The target was a protein from the Terrabacteria group annotated as the cytotoxic translational repressor of a toxin-antitoxin stability system, or possibly one domain of it.

Target sequence: MTDRDPEPGSYRPFVAARAPGGRPANKPTYRVLVHRQYLDTWNELVDRVGITSAQQFWEHVATTPGKPPGVGSSTLLRGKHHGPKWPGYSRTIHYEISGAGRIDYQYCNDTKEGERGDAHPVVKILTIDLGSH

Its site consisted mostly of strands and loops, mixing nonpolar side chains with basic ones. The binder was a helical miniprotein of 70 residues.

Starting design: SEEEEEEELAAFYYELIIMYDMKKDYKNAIKYSKKLIKLLEKMGEYEELADMEELLEEFYELLEEQEAAQ

A model of the two together, with the target as the first chain:
């Protein structure tokens, strides 16, 4: 077989998500990735939902993605398309950001997708819907 | 405080449910979903209660599929 992967396998659909609003208060323990389709929306997050809400979401997913958030709410989604998408990942978690906004993500505590082959924690932001006009 | 202890226990059950779902251990996911549902009812958290009842139904379906595939 050629060394050419299937078309999606020759590029990465997920890219690193920058912490919103400057330096985070705590060092992240999870590598936070966002689907390329939502990168622009992610980069607008502070402008769209405000710095407090954006930073609260960041602290949640970057340190304790599986714990209920202290502010706001999260829901485990049901349905075939919301089950774990990769081995070892959670099902989709639906986080309410700033009333009208929603961010869906899955997380894994020991993915081997990184360099060196070591397990490492990761969050994949699947969708961002800020409900805007 | 009692409210603080209930919130900590609910968070513990929530995290266990996620872990067992990751492992495809639906018997335990069901067990802790039922515990969380009882606790949410006691706490008056009725929106979260309704969400968990729907997820519990899906865990029963997943268990049935898993057992049929043995």
């Amino acid at each position: 077989m050629t060394d050419r992967d299937p078309e999606p396998g020759s590029y990465r659909p997920f890219v690193a998500a920058r912490a919103p609003g400057g330096r985070p208060a705590n060092k992240p323990t999870y590598r936070v990735l966002v689907h390329r389709q939502y990168l622009d929306t992610w980069n607008e997050l502070v402008d769209r939902v405000g710095i407090t809400s954006a930073q609260q979401f960041w602290e949640h997913v970057a340190t304790t993605p599986g714990k209920p958030p202290g502010v706001g709410s999260s829901t485990l989604l049901r349905g075939k398309h919301h089950g774990p998408k990769w081995p070892g990942y959670s099902r989709t978690i639906h986080y309410e950001i700033s009333g009208a906004g929603r961010i869906d993500y899955q997380y894994c505590n020991d993915t081997k997708e990184g360099e060196r082959g070591d397990a490492h924690p990761v969050v994949k932001i699947l969708t961002i819907d800020l409900g805007s006009h | 405080s009692e409210e603080e202890e209930e919130e900590e226990l609910a968070a513990f059950y929530y995290e266990l449910i996620i872990m067992y779902d990751m492992k495809k251990d639906y018997k335990n996911a069901i067990k802790y979903s039922k515990k969380l549902i009882k606790l949410l009812e006691k706490m008056g958290e009725y929106e979260e209660l309704a969400d968990m009842e729907e997820l519990l139904e899906e865990f029963y379906e997943l268990l049935e599929e898993q057992e049929a595939a043995q």

The binder's first helix lay across target Pro68, Leu76 and Tyr107, while its third helix formed salt bridges with target Arg78 and Arg91. All structures and binding outcomes here were computed, and none was measured. Each step made two replacements in the template, meaning the best binder up to that point.

The first step combined D51N and E58R in the third helix. Binder Asp51 had rested against target Thr75, and binder Glu58 had touched target Arg78, hydrogen-bonded to the Gly79 backbone and paired with Arg91. With these replacements, predicted binding came out far weaker than for the template, which was kept. The variant could not be placed reliably on the target. An arginine facing two target arginines plausibly turned attraction into repulsion, although losing the charge at position 51 may also have mattered.

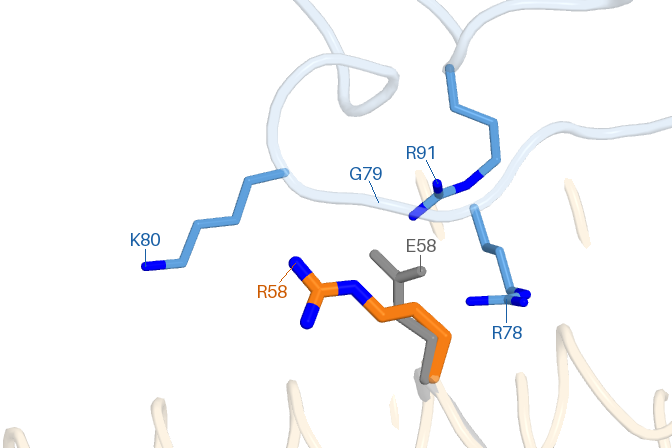
E58R laid onto the template's pose near target Arg78, Gly79 and Arg91, with the old side chain gray, the new one orange and target residues blue. Dashes in these pictures mark polar contacts in a single prediction; the discussion ignores those that don't recur across predictions.

The second step introduced I18T and L62Y. Binder Ile18, in the first helix, had sat against target Gly66, Leu76 and Tyr107, whereas binder Leu62, in the third, only grazed target Arg91. The pair was predicted to strongly disfavor complex formation and was dropped. No trustworthy pose emerged. Threonine may have put a hydroxyl where the target offered mainly nonpolar surface, but its effect could not be separated from the tyrosine's.

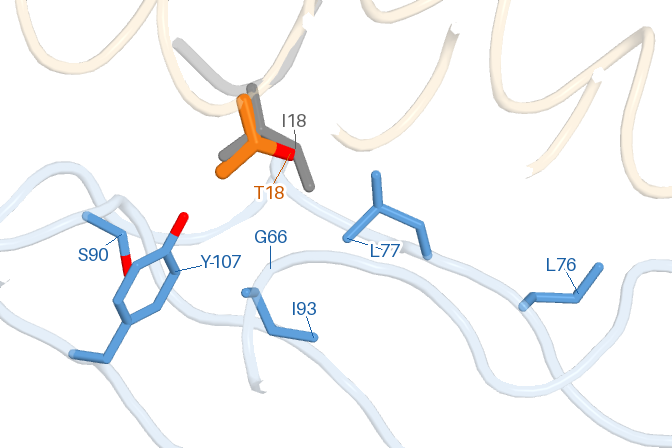
I18T beside target Gly66, Leu76, Ile93 and Tyr107.

Next came D21S and L62V. Binder Asp21 had formed a salt bridge from the first helix to target Arg91, the residue that binder Leu62 brushed. Carrying both, the binder was expected to attach much less firmly, and the template stood. The bound arrangement was uncertain, but a short, neutral serine could not have preserved the charge pair, which offered a likely explanation.

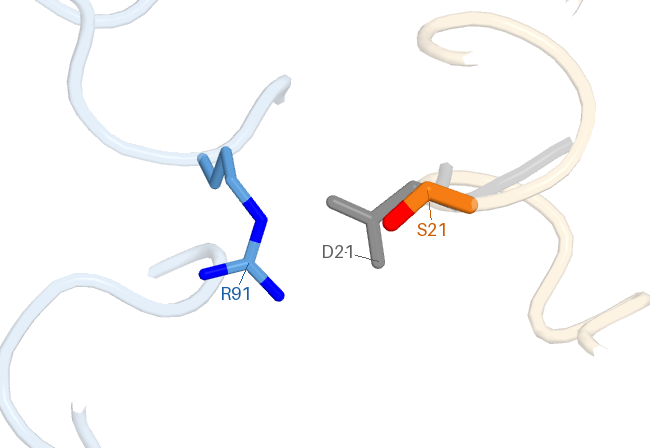
D21S laid onto the template's pose, facing target Arg91.

The fourth step paired M22L with F59Y. Binder Met22, late in the first helix, had lain against target Tyr89, Ser90 and Tyr107, and binder Phe59, in the third helix, had scarcely reached target Arg91. The computed verdict for binding was severe impairment, so neither was retained. There was no dependable pose to inspect. Branched leucine may have fitted less well than flexible methionine, or the added hydroxyl at position 59 may have disturbed the binder's own packing.

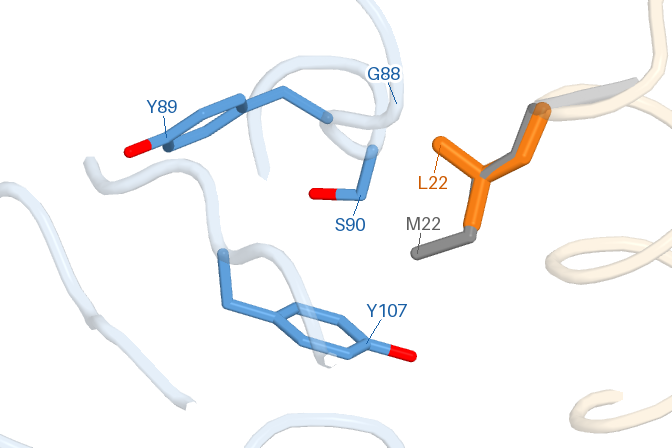
M22L laid onto the template's pose beside target Tyr89, Ser90 and Tyr107.

The fifth step made A11G and Y14F in the first helix. Binder Ala11 had touched target Pro68, and binder Tyr14 had contacted target Gly66, Lys67, Pro68 and Leu76 while hydrogen-bonding to Ser74. The predicted effect on binding was positive, and this design became the template. Binder Gly11 made only glancing contact, while Phe14 settled against target Pro68, Ser74 and Leu76. Elsewhere, binder Glu15 reached target Gly66, and binder Glu45 and Glu48 reached target Val71. Shedding a methyl and a hydroxyl perhaps allowed a closer fit worth more than the lost hydrogen bond.

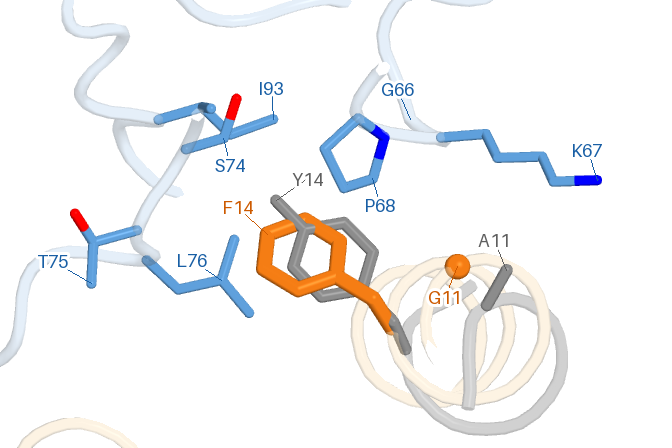
Y14F and A11G with target Lys67, Pro68, Ser74 and Leu76.

The sixth step tried F14S and I18W. Binder Phe14 had covered target Pro68, Ser74 and Leu76, and one turn along, binder Ile18 had met target Gly66, Leu76, Ser90, Ile93 and Tyr107. Modelled binding came out far weaker than for the template, and the pair was discarded. No convincing complex was found. Removing one ring and adding a larger one nearby probably left a hollow at the first position and crowded the second.

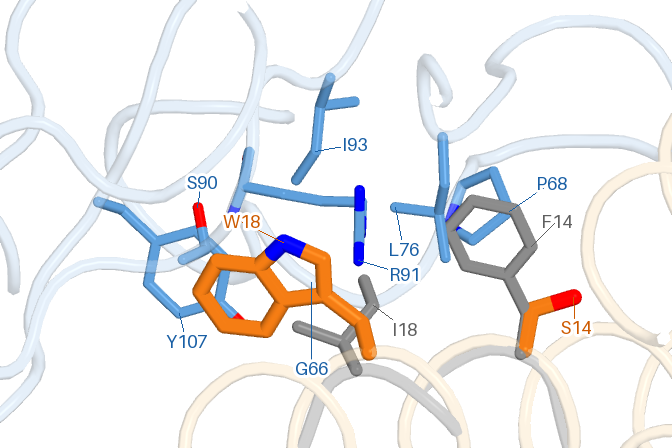
I18W and F14S laid onto the template's pose near target Pro68, Leu76, Ile93 and Tyr107.

E8F and I18Y followed. Binder Glu8, early in the first helix, had made a salt bridge with target Lys67, and binder Ile18 had occupied the patch around target Leu76 and Tyr107. These replacements were predicted to weigh heavily against complex formation and were not kept. Binder Phe8 found no lasting contact. Binder Tyr18 touched target Gly66, Pro68, Leu76 and Ile93 and hydrogen-bonded to Ser74, while binder Phe14 lost its hold on target Ser74 and Leu76. The new ring appeared to compete with its neighbor for the same surface.

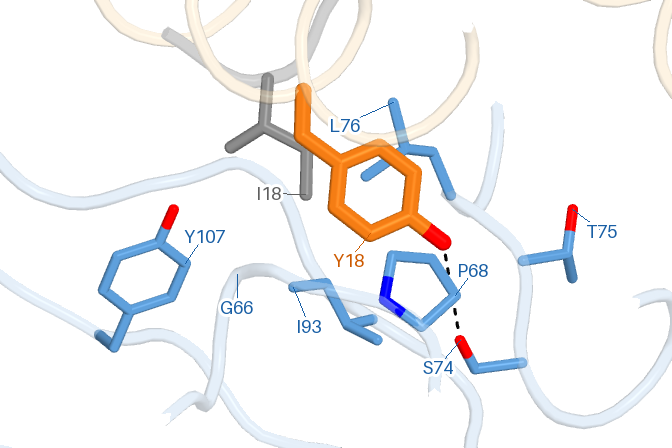
I18Y among target Pro68, Ser74, Leu76 and Ile93.

The eighth step brought in D21F and E54M. Binder Asp21 had paired with target Arg91, and binder Glu54, in the third helix, with target Arg78. So altered, the binder was expected to hold on much less firmly, leaving the template unchanged. Its position on the target was unresolved. Exchanging two acids for nonpolar side chains presumably deprived both arginines of a charge partner.

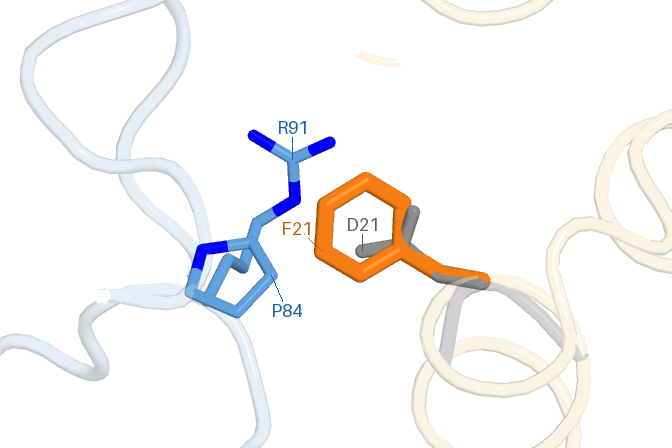
D21F laid onto the template's pose near target Pro84 and Arg91.

The ninth step joined E45F to E58Q. Binder Glu45, in a loop, had touched target Val71, and binder Glu58 had engaged target Arg78, Gly79 and Arg91. The predicted verdict was impaired binding, and the template stayed. Binder Phe45 still touched target Val71, though binder Glu48 no longer did. Binder Gln58 preserved the hydrogen bond to the target's Gly79 backbone but lost the salt bridge to Arg91. Since glutamine is close to glutamate in shape, this suggested that the charge itself was useful.

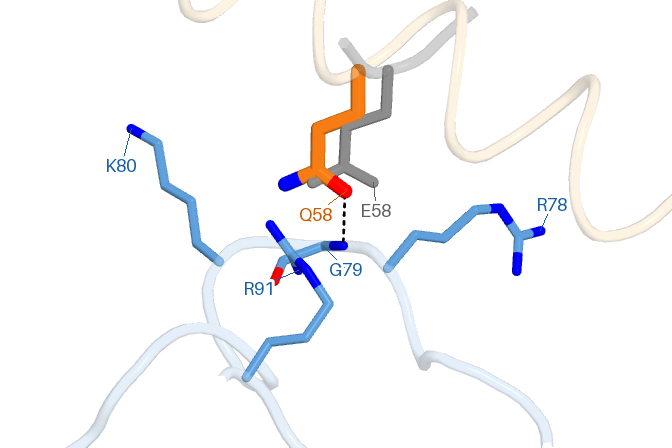
E58Q facing target Arg78, Gly79 and Arg91.

The tenth step made E7D and I18V in the first helix. Binder Glu7 had leaned on target Val71, and binder Ile18 on target Leu76, Tyr107 and their neighbors. The computed effect on binding was favorable, and both entered the template. Binder Asp7 hydrogen-bonded to the backbone of target Val71, while binder Val18 kept contact with target Leu76 and Tyr107. Valine touched less of the target, so the gain may have come from an easier fit, the new hydrogen bond, or both.

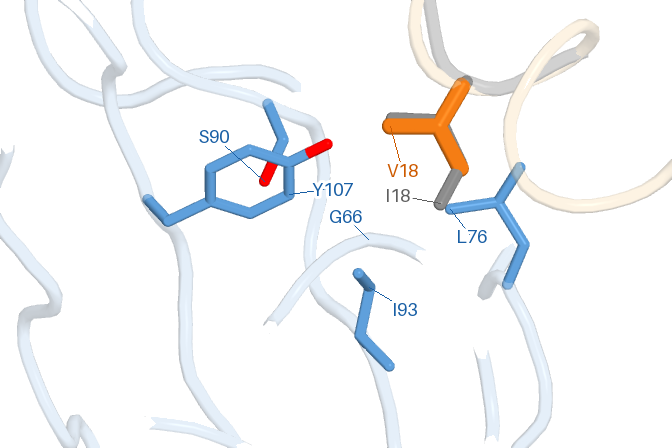
I18V beside target Leu76, Ser90, Ile93 and Tyr107.

Then came F12L and F14N, also in the first helix. Binder Phe12 had rested on target Lys67, and binder Phe14 on target Pro68, Ser74, Thr75 and Leu76. Predicted binding fell far below that of the template, which remained in place. The binder shifted, with Leu12 making no stable contact and Asn14 hydrogen-bonding to the target's Thr75 backbone and touching Leu77. The salt bridge from binder Glu8 to target Lys67 disappeared. A small polar amide seemed a poor substitute for the ring's broad nonpolar face.

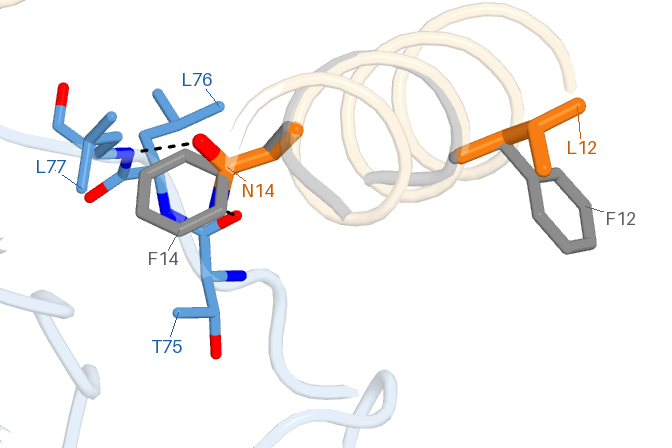
F14N and F12L, with the old binder laid onto the new pose, near target Thr75, Leu76 and Leu77.

The twelfth step tested F12D and F14Y, replacing the same binder rings, one on target Lys67 and the other between target Pro68 and Leu76. The combination was computed to greatly disfavor complex formation and was set aside. Binder Asp12 had no consistent partner, and Tyr14 resumed its original contacts, including the hydrogen bond to target Ser74. Binder Glu8, Glu15 and Glu45 lost their respective links to target Lys67, Gly66 and Val71. This partly reversed the fifth step, suggesting that the hydroxyl encouraged a poorer seating, though losing binder Phe12 could also have contributed.

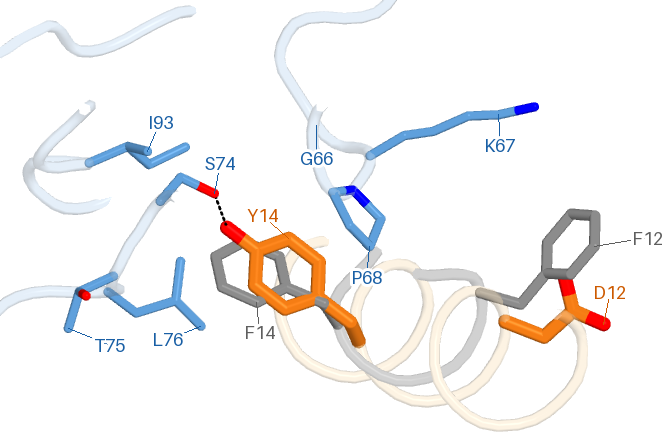
F14Y and F12D with target Gly66, Lys67, Pro68, Ser74 and Leu76.

The thirteenth step placed M19E and D21E in the first helix. Binder Met19 had made no persistent target contact, and binder Asp21 had paired with target Arg91. Carrying these, the binder was predicted to attach more firmly, and it became the template. Binder Glu19 hydrogen-bonded to target Tyr107 and Asn109, while binder Glu21 kept the salt bridge and also lay against target Pro84 and Arg91. Binder Met43 gained contact with target Val71, and binder Glu58 lost contact with target Arg78. New polar partners and the longer reach of glutamate plausibly shared the credit.

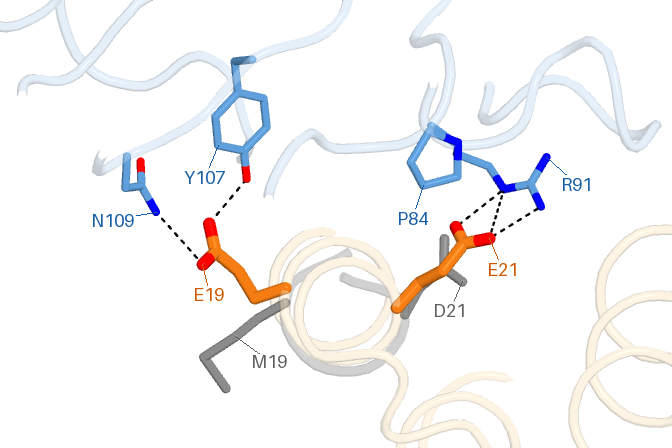
D21E and M19E with target Pro84, Arg91, Tyr107 and Asn109.

The next step combined F14I and M22Y. Binder Phe14 had spanned target Pro68, Ser74, Thr75, Leu76 and Ile93, and binder Met22 had lain along target Tyr89, Ser90 and Tyr107. The modelled verdict was a large impairment of binding, so the template was retained. No reliable placement was obtained. Isoleucine may have covered too little of the ring's footprint, and a rigid tyrosine may have been unable to follow methionine's path.

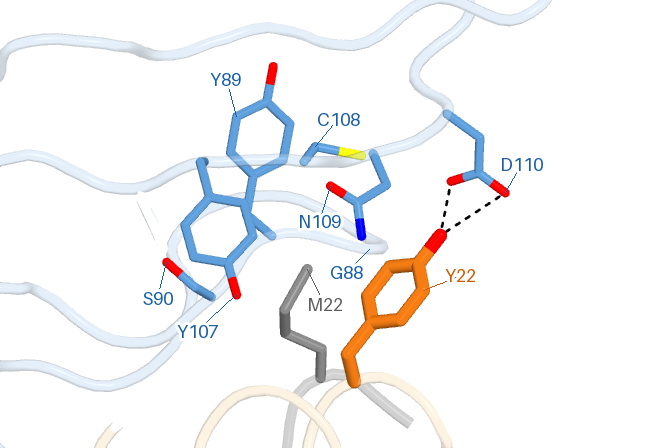
M22Y near target Tyr89, Ser90, Tyr107 and Asn109.

The fifteenth step made G11F and F14L. Binder Gly11 had only skimmed target Lys67 and Pro68, beside the broad footprint of binder Phe14. The predicted effect on binding was strongly negative, and neither was adopted. In a shifted pose, binder Phe11 took over target Pro68 and binder Leu14 touched only target Leu76. New salt bridges formed to target Lys67 and Lys80, but binder Glu8 lost its own, and binder Glu19 lost its hydrogen bond to target Tyr107. Moving the bulk along the helix probably pushed it out of its earlier seat.

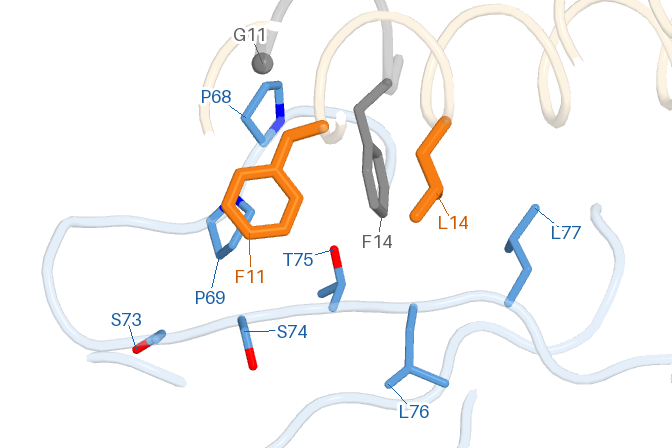
F14L and G11F with target Pro68, Ser74, Thr75 and Leu76.

The sixteenth step tried V18F and F59E. Binder Val18 had nestled against target Leu76, Ser90 and Tyr107, and binder Phe59 had been at the fringe of target Arg91. Computed binding came out far weaker than for the template, which was kept. The variant had no credible pose. Phenylalanine may have been too large at position 18, as tryptophan and tyrosine seemed to be, and a charge at position 59 may have unsettled the helical bundle.

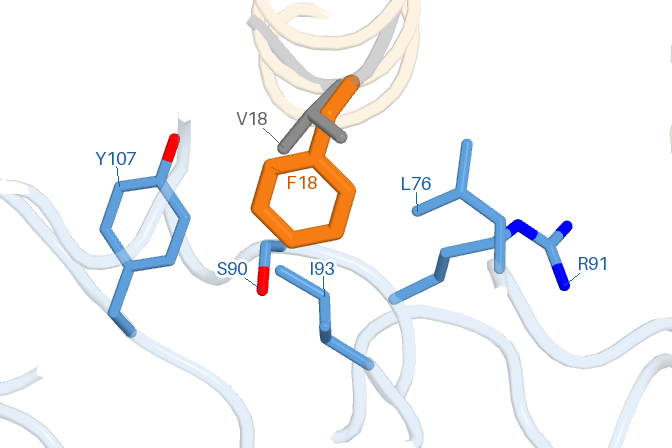
V18F laid onto the template's pose near target Leu76, Ser90, Ile93 and Tyr107.

The best design was the template from the thirteenth step, carrying E7D, A11G, Y14F, I18V, M19E and D21E. It was predicted to bind far better than the starting design, with a confidently modelled interface.

Final design: SEEEEEDELAGFYFELIVEYEMKKDYKNAIKYSKKLIKLLEKMGEYEELADMEELLEEFYELLEEQEAAQ

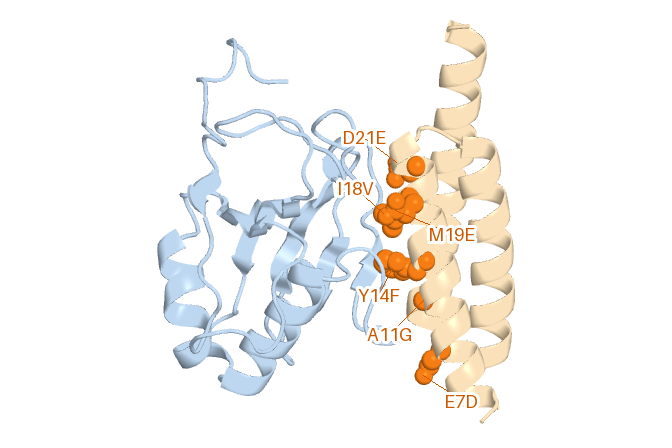
The whole final complex, with the target pale blue, the binder pale orange and side chains that differ from the start as orange spheres.

The predictions favored a nonpolar center over target Leu76, bordered by acids, although the paired replacements left each position's share an inference. The binder's center did best with phenylalanine at 14 beside glycine at 11, a compact aliphatic side chain such as valine at 18, and flexible methionine at 22 against target Tyr89 and Tyr107. Around it, binder Glu21 and Glu58 paired with target Arg91, and binder Glu8, Glu54 and Glu65 with target Lys67, Arg78 and Lys80, respectively. Binder Glu19 added hydrogen bonds to target Tyr107 and Asn109, and binder Met43, Glu45 and Glu48 gathered around target Val71.

The predictions disfavored designs with a ring or a polar threonine at binder position 18, any tested alternative to phenylalanine at 14, or a neutral or basic residue in place of a salt-bridging acid. Variants that replaced binder Phe12, Phe59 or Leu62 also fared poorly, but always alongside a change at a main contact, so the needs of those positions remained open.